The target is a DUF4258 domain-containing protein from Yersiniaceae, or possibly one domain of it: MDFIPPDNISEFPLRPAAARALLQQLATSHTERIFLSAHVRQRMAERRISLRQILSVLGSRHSRFTEQPHLTPAGDWKLNMLGVAAGERIEVVVVLKRVANDPAALVVTVMIH

The starting binder is a nanobody of 117 residues: QVQLVESGGGLVQAGGSLRLSCAASGISGTLDIMAWYRQDPGKQRALVARIFLNGKAFYDDSVKGRFTISRDNAKNTVHLQMNSLKPEDTAVYYCNAEFLPREANYWGQGTQVTVSS

Residues are numbered sequentially along each chain, with no antibody numbering scheme. Every structure and binding outcome here comes from computation, not experiment.

The site centres on the target's strand residues Phe35, Lys97, Leu106 and Val108, with Ser37 in a loop and Ala38 in a helix. In the binder's CDR1, Asp32 hydrogen-bonds to the backbone of Ala38, and Ile33 lies against Lys97 and Leu106. In CDR2, Phe52, Asn54, Lys56 and Phe58 gather around Phe35. In CDR3, Leu100 covers Leu106 and Val108, while Glu98 and Glu103 form salt bridges with the target's Lys97 and Lys78. Each trial changes the reference, meaning the best design so far, and is compared with it.

Is binding predicted to be tighter or looser after L53I? Looser. The binder's Leu53, in CDR2, rests against the target's Ala38, whereas isoleucine only grazes Leu36 and Ala38, and the pose shifts. The two side chains are equally large and similarly hydrophobic, so shape is the likely cause: isoleucine branches closer to the backbone. The starting design remains the reference.

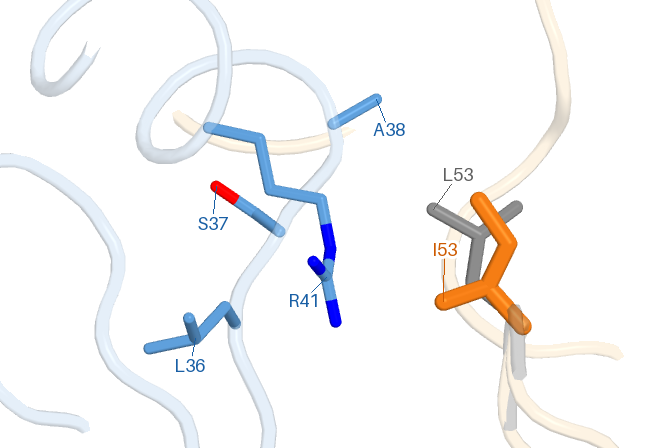
L53I is shown beside the target's Leu36, Ser37, Ala38 and Arg41, with the old side chain gray, the new one orange and target residues blue. The close-ups each come from a single predicted structure, whose polar contacts are dashed; the text counts only contacts that most of the models share.

How would you describe the predicted impact of N54R on binding? Strongly negative. Asn54 in CDR2 sits against the target's Phe35, but with arginine the complex can no longer be modelled with confidence. A long, positive side chain may be hard to fit here, although without a reliable pose that is conjecture. The change is dropped.

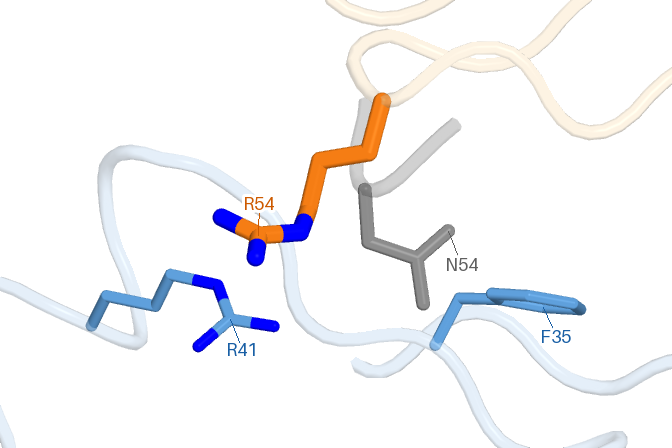
N54R is shown with the target's Phe35 and Arg41.

How does F52Y affect the computed favourability of binding? It goes up. Tyrosine at this CDR2 position meets the target's Phe35 and Leu106, just as phenylalanine does. It keeps an aromatic ring on the hydrophobic patch and adds a hydroxyl, but the unchanged contacts do not explain the gain. Tyr52 enters the reference.

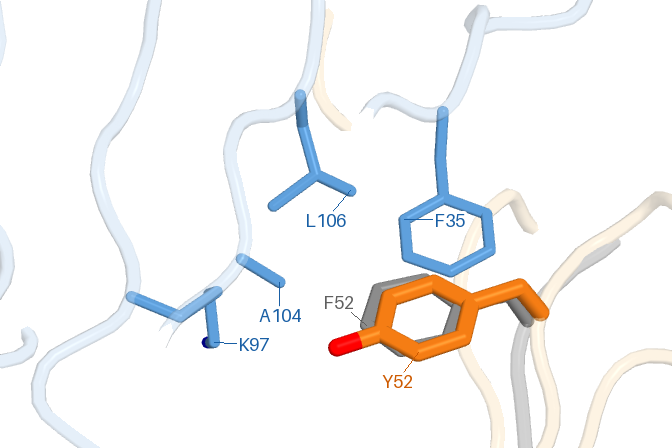
F52Y is shown among the target's Phe35, Lys97, Ala104 and Leu106.

What happens to binding when the binder carries L53W? It is predicted to deteriorate sharply. In the current reference, Leu53 nestles against the target's Ser37, Ala38 and Arg41, and tryptophan keeps only Arg41. Its broad, rigid rings seem unable to settle where leucine does, so the bigger side chain reaches less of the target. Leu53 stays.

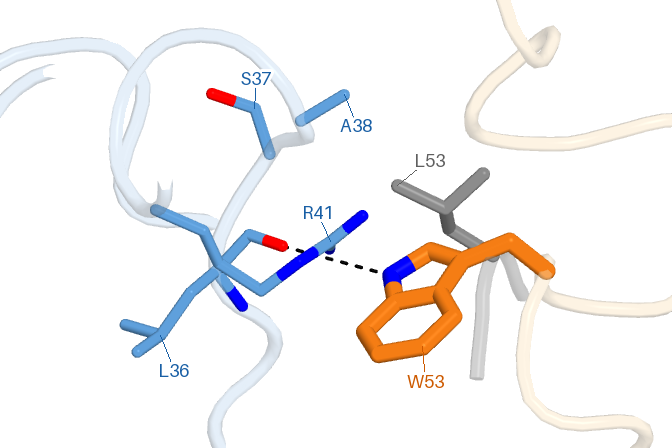
L53W is shown next to the target's Leu36, Ser37, Ala38 and Arg41.

Tighter or looser after P101F? Tighter, by prediction. Pro101 in CDR3 touches the target's His39. Phenylalanine keeps that contact and extends to Val108 and Thr109, while the binder's neighbouring Leu100 gains contact with Ser37. The ring probably covers strand surface that proline leaves exposed. The reference now carries both Tyr52 and Phe101.

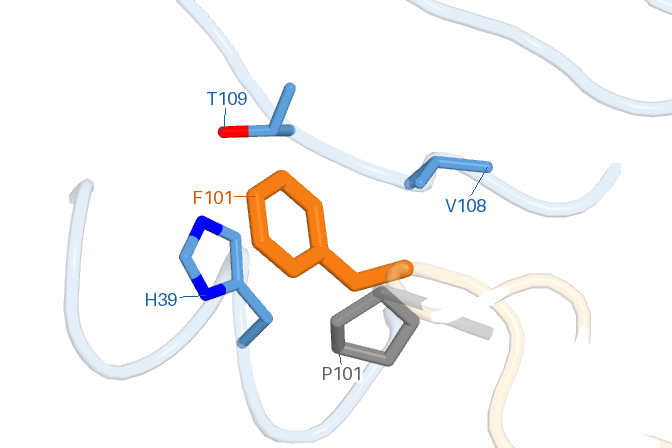
P101F is shown with the target's His39, Val108 and Thr109.

What impact would you expect Y52E to have on binding? A very negative one is predicted. In this reference, Tyr52 lies against the target's Phe35, Leu106 and Asp102, and also hydrogen-bonds to Asp102. The glutamate variant yields no trustworthy pose. Plausibly, it suffers both from taking a ring off hydrophobic surface and from bringing a negative charge near an aspartate. Tyr52 is retained.

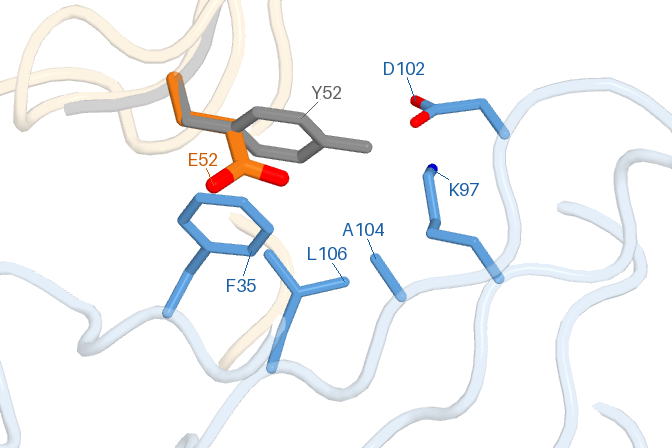
Y52E, laid onto the earlier design's pose, is shown with the target's Phe35, Lys97, Asp102, Ala104 and Leu106.

How is the modelled favourability of binding affected by D32G/Y52F? It falls steeply, and no dependable pose emerges. Glycine removes the CDR1 side chain that touches the target's Ser37, at the residue that hydrogen-bonds to Ala38's backbone. Phenylalanine removes the hydroxyl that can bond to the target's Asp102. Since the starting design has a pose with Phe52, suspicion leans toward D32G, but this trial cannot separate the two. Neither is kept.

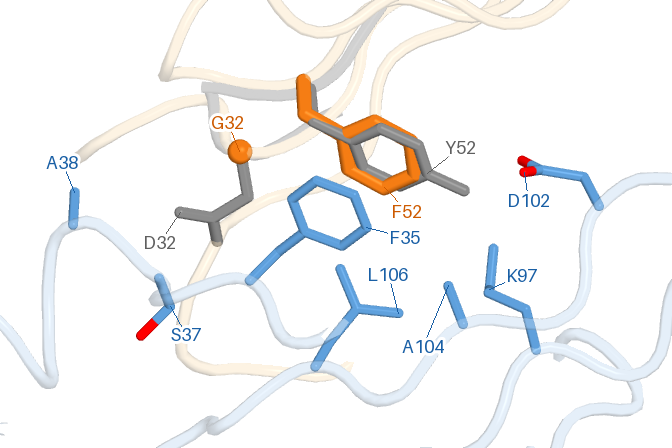
D32G/Y52F, laid onto the earlier design's pose, is shown with the target's Phe35, Ser37, Ala38, Lys97, Asp102, Ala104 and Leu106.

What becomes of binding when the binder carries K56R/N105R? It is predicted to stay about level. In CDR2, Arg56 keeps lysine's contact with the target's Phe35 and adds Glu32, but also approaches the like-charged Arg33. In CDR3, Asn105 only brushes the target's Ala74, whereas Arg105 lies against it and hydrogen-bonds to its backbone. Gains and costs may cancel, or all may be small. The reference is unchanged.

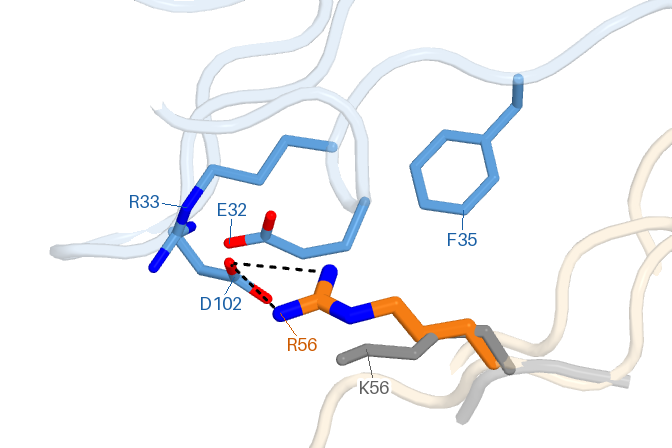
K56R is shown with the target's Glu32, Arg33, Phe35 and Asp102.

Does N105L make predicted binding tighter or looser? Much looser. Asparagine's faint contact with the target's Ala74 gives way to no lasting contact at all, and the binder takes a different pose. Losing so little hardly explains such a drop. Since arginine is tolerated in the previous pair, this position may prefer a polar side chain. Asn105 stays.

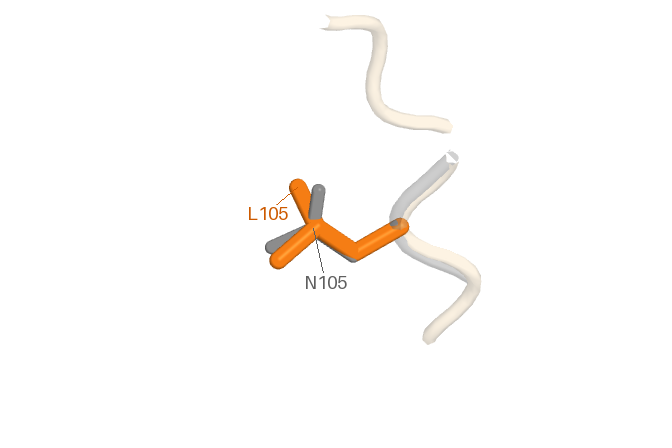
N105L is shown with the old binder laid onto the new pose, and no target residue is close enough to be drawn.

How would you describe the computed impact of L53Q/F101Y? Negative. Gln53 trades leucine's packing against the target's Ala38 and Arg41 for a hydrogen bond to Arg41. Tyr101 meets His39, Val108 and Thr109, as phenylalanine does. The lost packing is a plausible cause, in line with the other changes at 53, but a cost from tyrosine's hydroxyl cannot be excluded. Both changes are set aside.

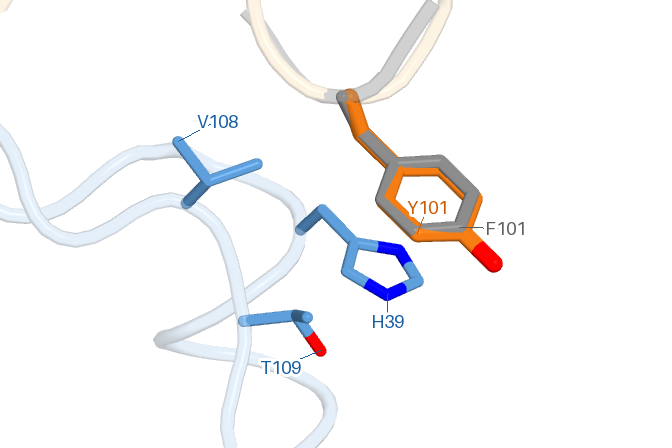
F101Y is shown against the target's His39, Val108 and Thr109.

How does the predicted favourability of binding respond to Y52F/F99D? It rises. Phe52 gives up tyrosine's contact and hydrogen bond with the target's Asp102, keeps Phe35 and Leu106, and picks up Val99. The binder's Phe58 also leaves Asp102, moving onto the target's Val99 and Ala100. The binder's own position 99, in CDR3, has no steady contact with the target as either phenylalanine or aspartate, so any effect there is presumably indirect.

Position 52 thus returns to a residue that tyrosine earlier improved upon, but its surroundings in the binder now differ, and neither change can be credited alone. The pair joins Phe101 in the new reference.

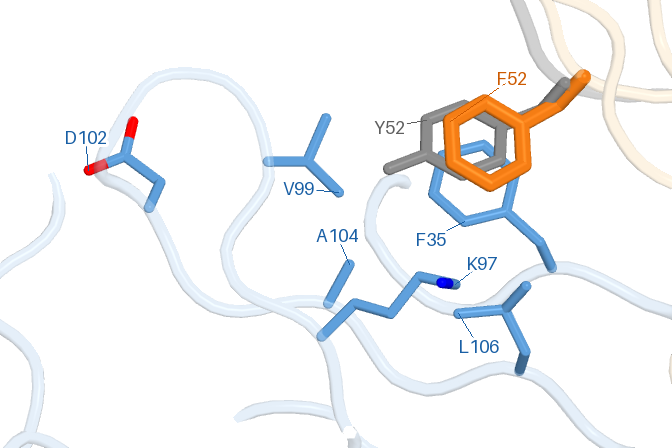
Y52F is shown among the target's Phe35, Lys97, Val99, Asp102, Ala104 and Leu106.

What happens to binding with F101P? It is predicted to deteriorate. Proline still touches the target's His39 and Val108 but loses Thr109. Elsewhere, the binder's Leu53 lets go of Arg41, Phe58 of Ala100, and Leu100 of Ser37. This reversal supports the value of the ring at 101, which appears to help seat other parts of the binder too. Phe101 is retained.

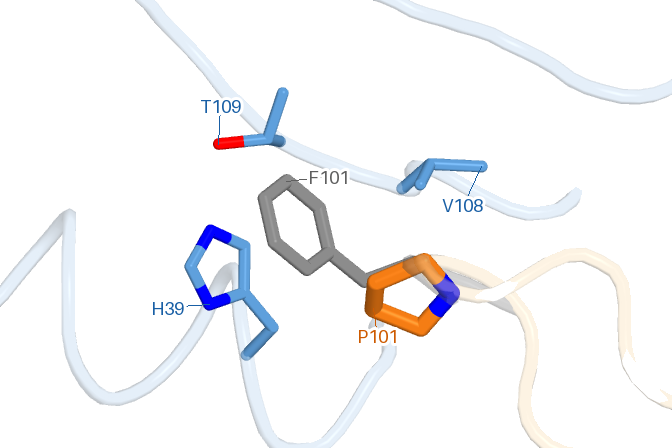
F101P is shown with the target's His39, Val108 and Thr109.

Tighter or looser binding after F58D? Far looser, as modelled. Phe58 in CDR2 spans the target's Phe35, Val99 and Ala100. With aspartate, the binder adopts another pose, in which this residue merely skims Arg33. A short, charged side chain is probably a poor substitute for a ring on such nonpolar surface. Phe58 stays.

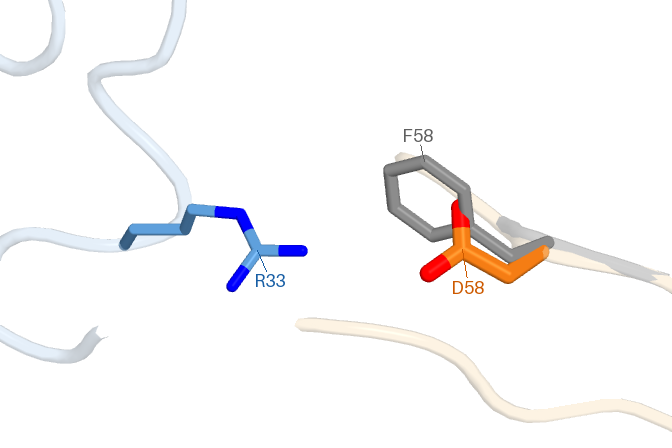
F58D is shown near the target's Arg33, with the old binder laid onto the new pose.

What is the expected impact of L100N on binding? Negative. Leu100 in CDR3 fits against the target's Ser37, Leu106 and Val108. Asparagine keeps only Leu106 from that group and adds a hydrogen bond to Lys97. The binder's Ile33 and Phe52 also lose Leu106, Phe52 loses Val99, and the binder's Arg50 comes near the target's like-charged Arg98. The new hydrogen bond apparently cannot repay the loosened hydrophobic cluster, and the change is not kept.

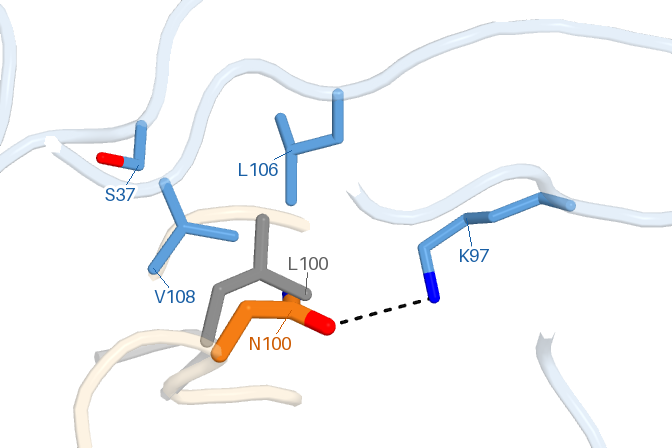
L100N is shown with the target's Ser37, Lys97, Leu106 and Val108.

How is the computed favourability of binding affected by F58I/L100W? It drops a long way, and the pose becomes uncertain. Isoleucine takes away the ring that covers the target's Phe35, Val99 and Ala100, while tryptophan adds bulk where leucine meets Ser37, Leu106 and Val108. Both are hydrophobic, which suggests that shape matters as well, though either change or both could be responsible. The reference stands.

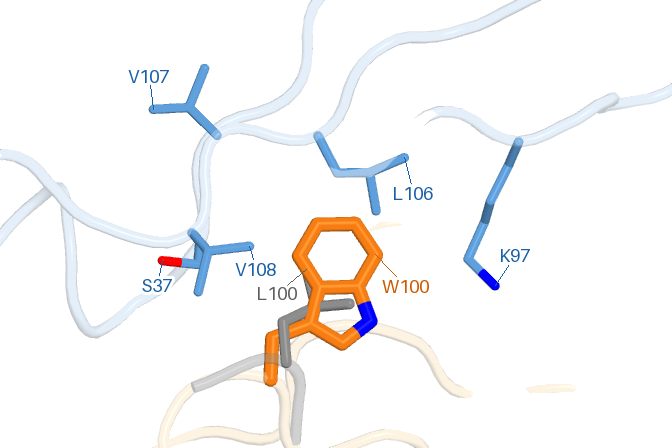
L100W, laid onto the earlier design's pose, is shown with the target's Ser37, Lys97, Leu106, Val107 and Val108.

What happens to binding when the binder carries F52V/L100Y? It is predicted to deteriorate greatly, again without a reliable pose. Valine may be too short to bridge the target's Phe35, Val99 and Leu106 as Phe52 does, and tyrosine may crowd Leu100's place beside Leu106 and Val108. Their effects cannot be told apart, and neither is carried forward.

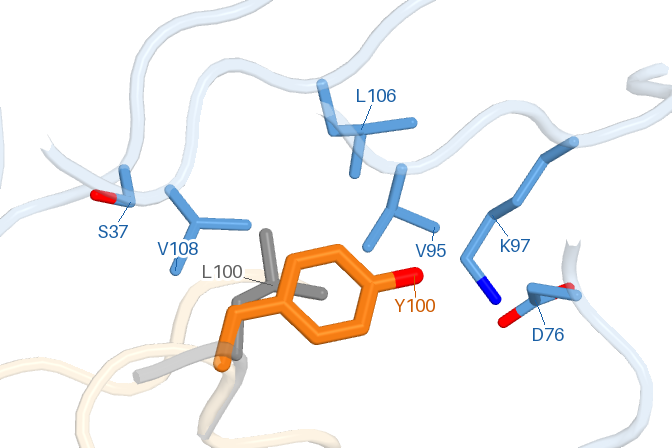
L100Y, laid onto the earlier design's pose, is shown with the target's Ser37, Asp76, Val95, Lys97, Leu106 and Val108.

Is L53Y predicted to tighten or loosen binding? To loosen it. Leucine lies against the target's Ala38 and Arg41, while tyrosine only just reaches Arg41. The binder's Thr30 gains contact with Ala38, but its Asn54 loses Phe35 and its Leu100 loses Val108. As with tryptophan, a ring seems to fit this spot poorly. Leu53 stays.

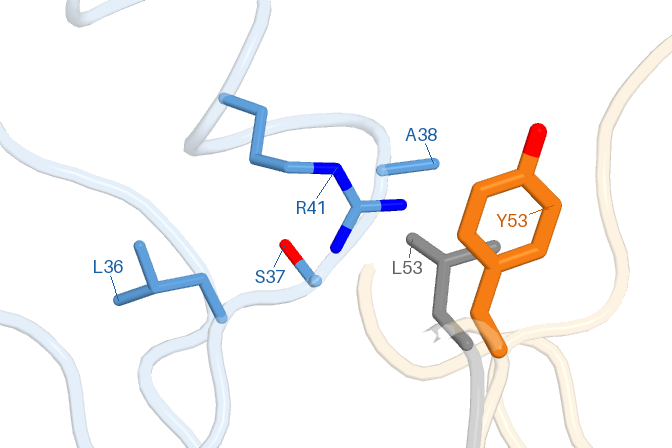
L53Y is shown beside the target's Leu36, Ser37, Ala38 and Arg41.

The best design overall is the reference produced by Y52F/F99D. It differs from the start only by F99D/P101F, has a confidently modelled interface and is predicted to bind far better.

Its sequence is: QVQLVESGGGLVQAGGSLRLSCAASGISGTLDIMAWYRQDPGKQRALVARIFLNGKAFYDDSVKGRFTISRDNAKNTVHLQMNSLKPEDTAVYYCNAEDLFREANYWGQGTQVTVSS

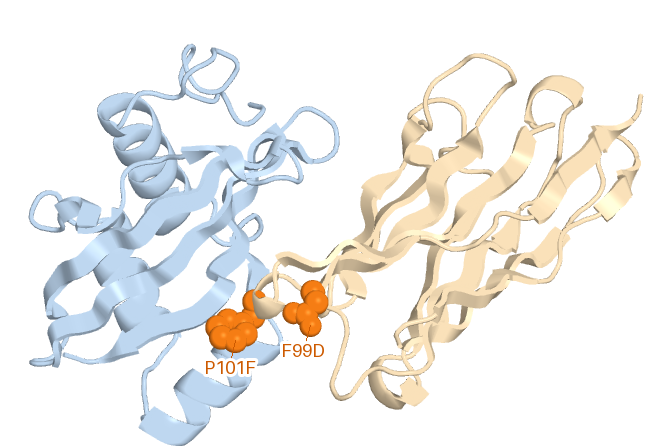
The whole final complex is shown with the target pale blue, the binder pale orange and the side chains that differ from the start as orange spheres.

For this target, the predictions favor well-fitted hydrophobic side chains across the strands. They favor an aromatic ring at binder position 52, over the target's Phe35 and Leu106, with the choice of phenylalanine or tyrosine apparently depending on context. They also favor phenylalanine at 58, over Phe35, Val99 and Ala100, and at 101, over His39, Val108 and Thr109. Leucine is preferred at 53, beside Ala38 and Arg41, and at 100, beside Ser37, Leu106 and Val108.

Around this core, the best design keeps Ile33, the hydrogen bond from Asp32 to the target's Ala38 backbone, and the salt bridges from Glu98 and Glu103 to the target's Lys97 and Lys78, though none is tested alone. Its Asp99 likewise arrives only as part of a pair.

The predictions weigh against acidic residues at 52 or 58, arginine at 54, leucine at 105, proline at 101, and isoleucine or large rings at 53. Glycine at 32 and large rings at 100 are suspect on the evidence of paired changes only. Where a leucine already fits, the predictions favor keeping its packing over trading it for a hydrogen bond.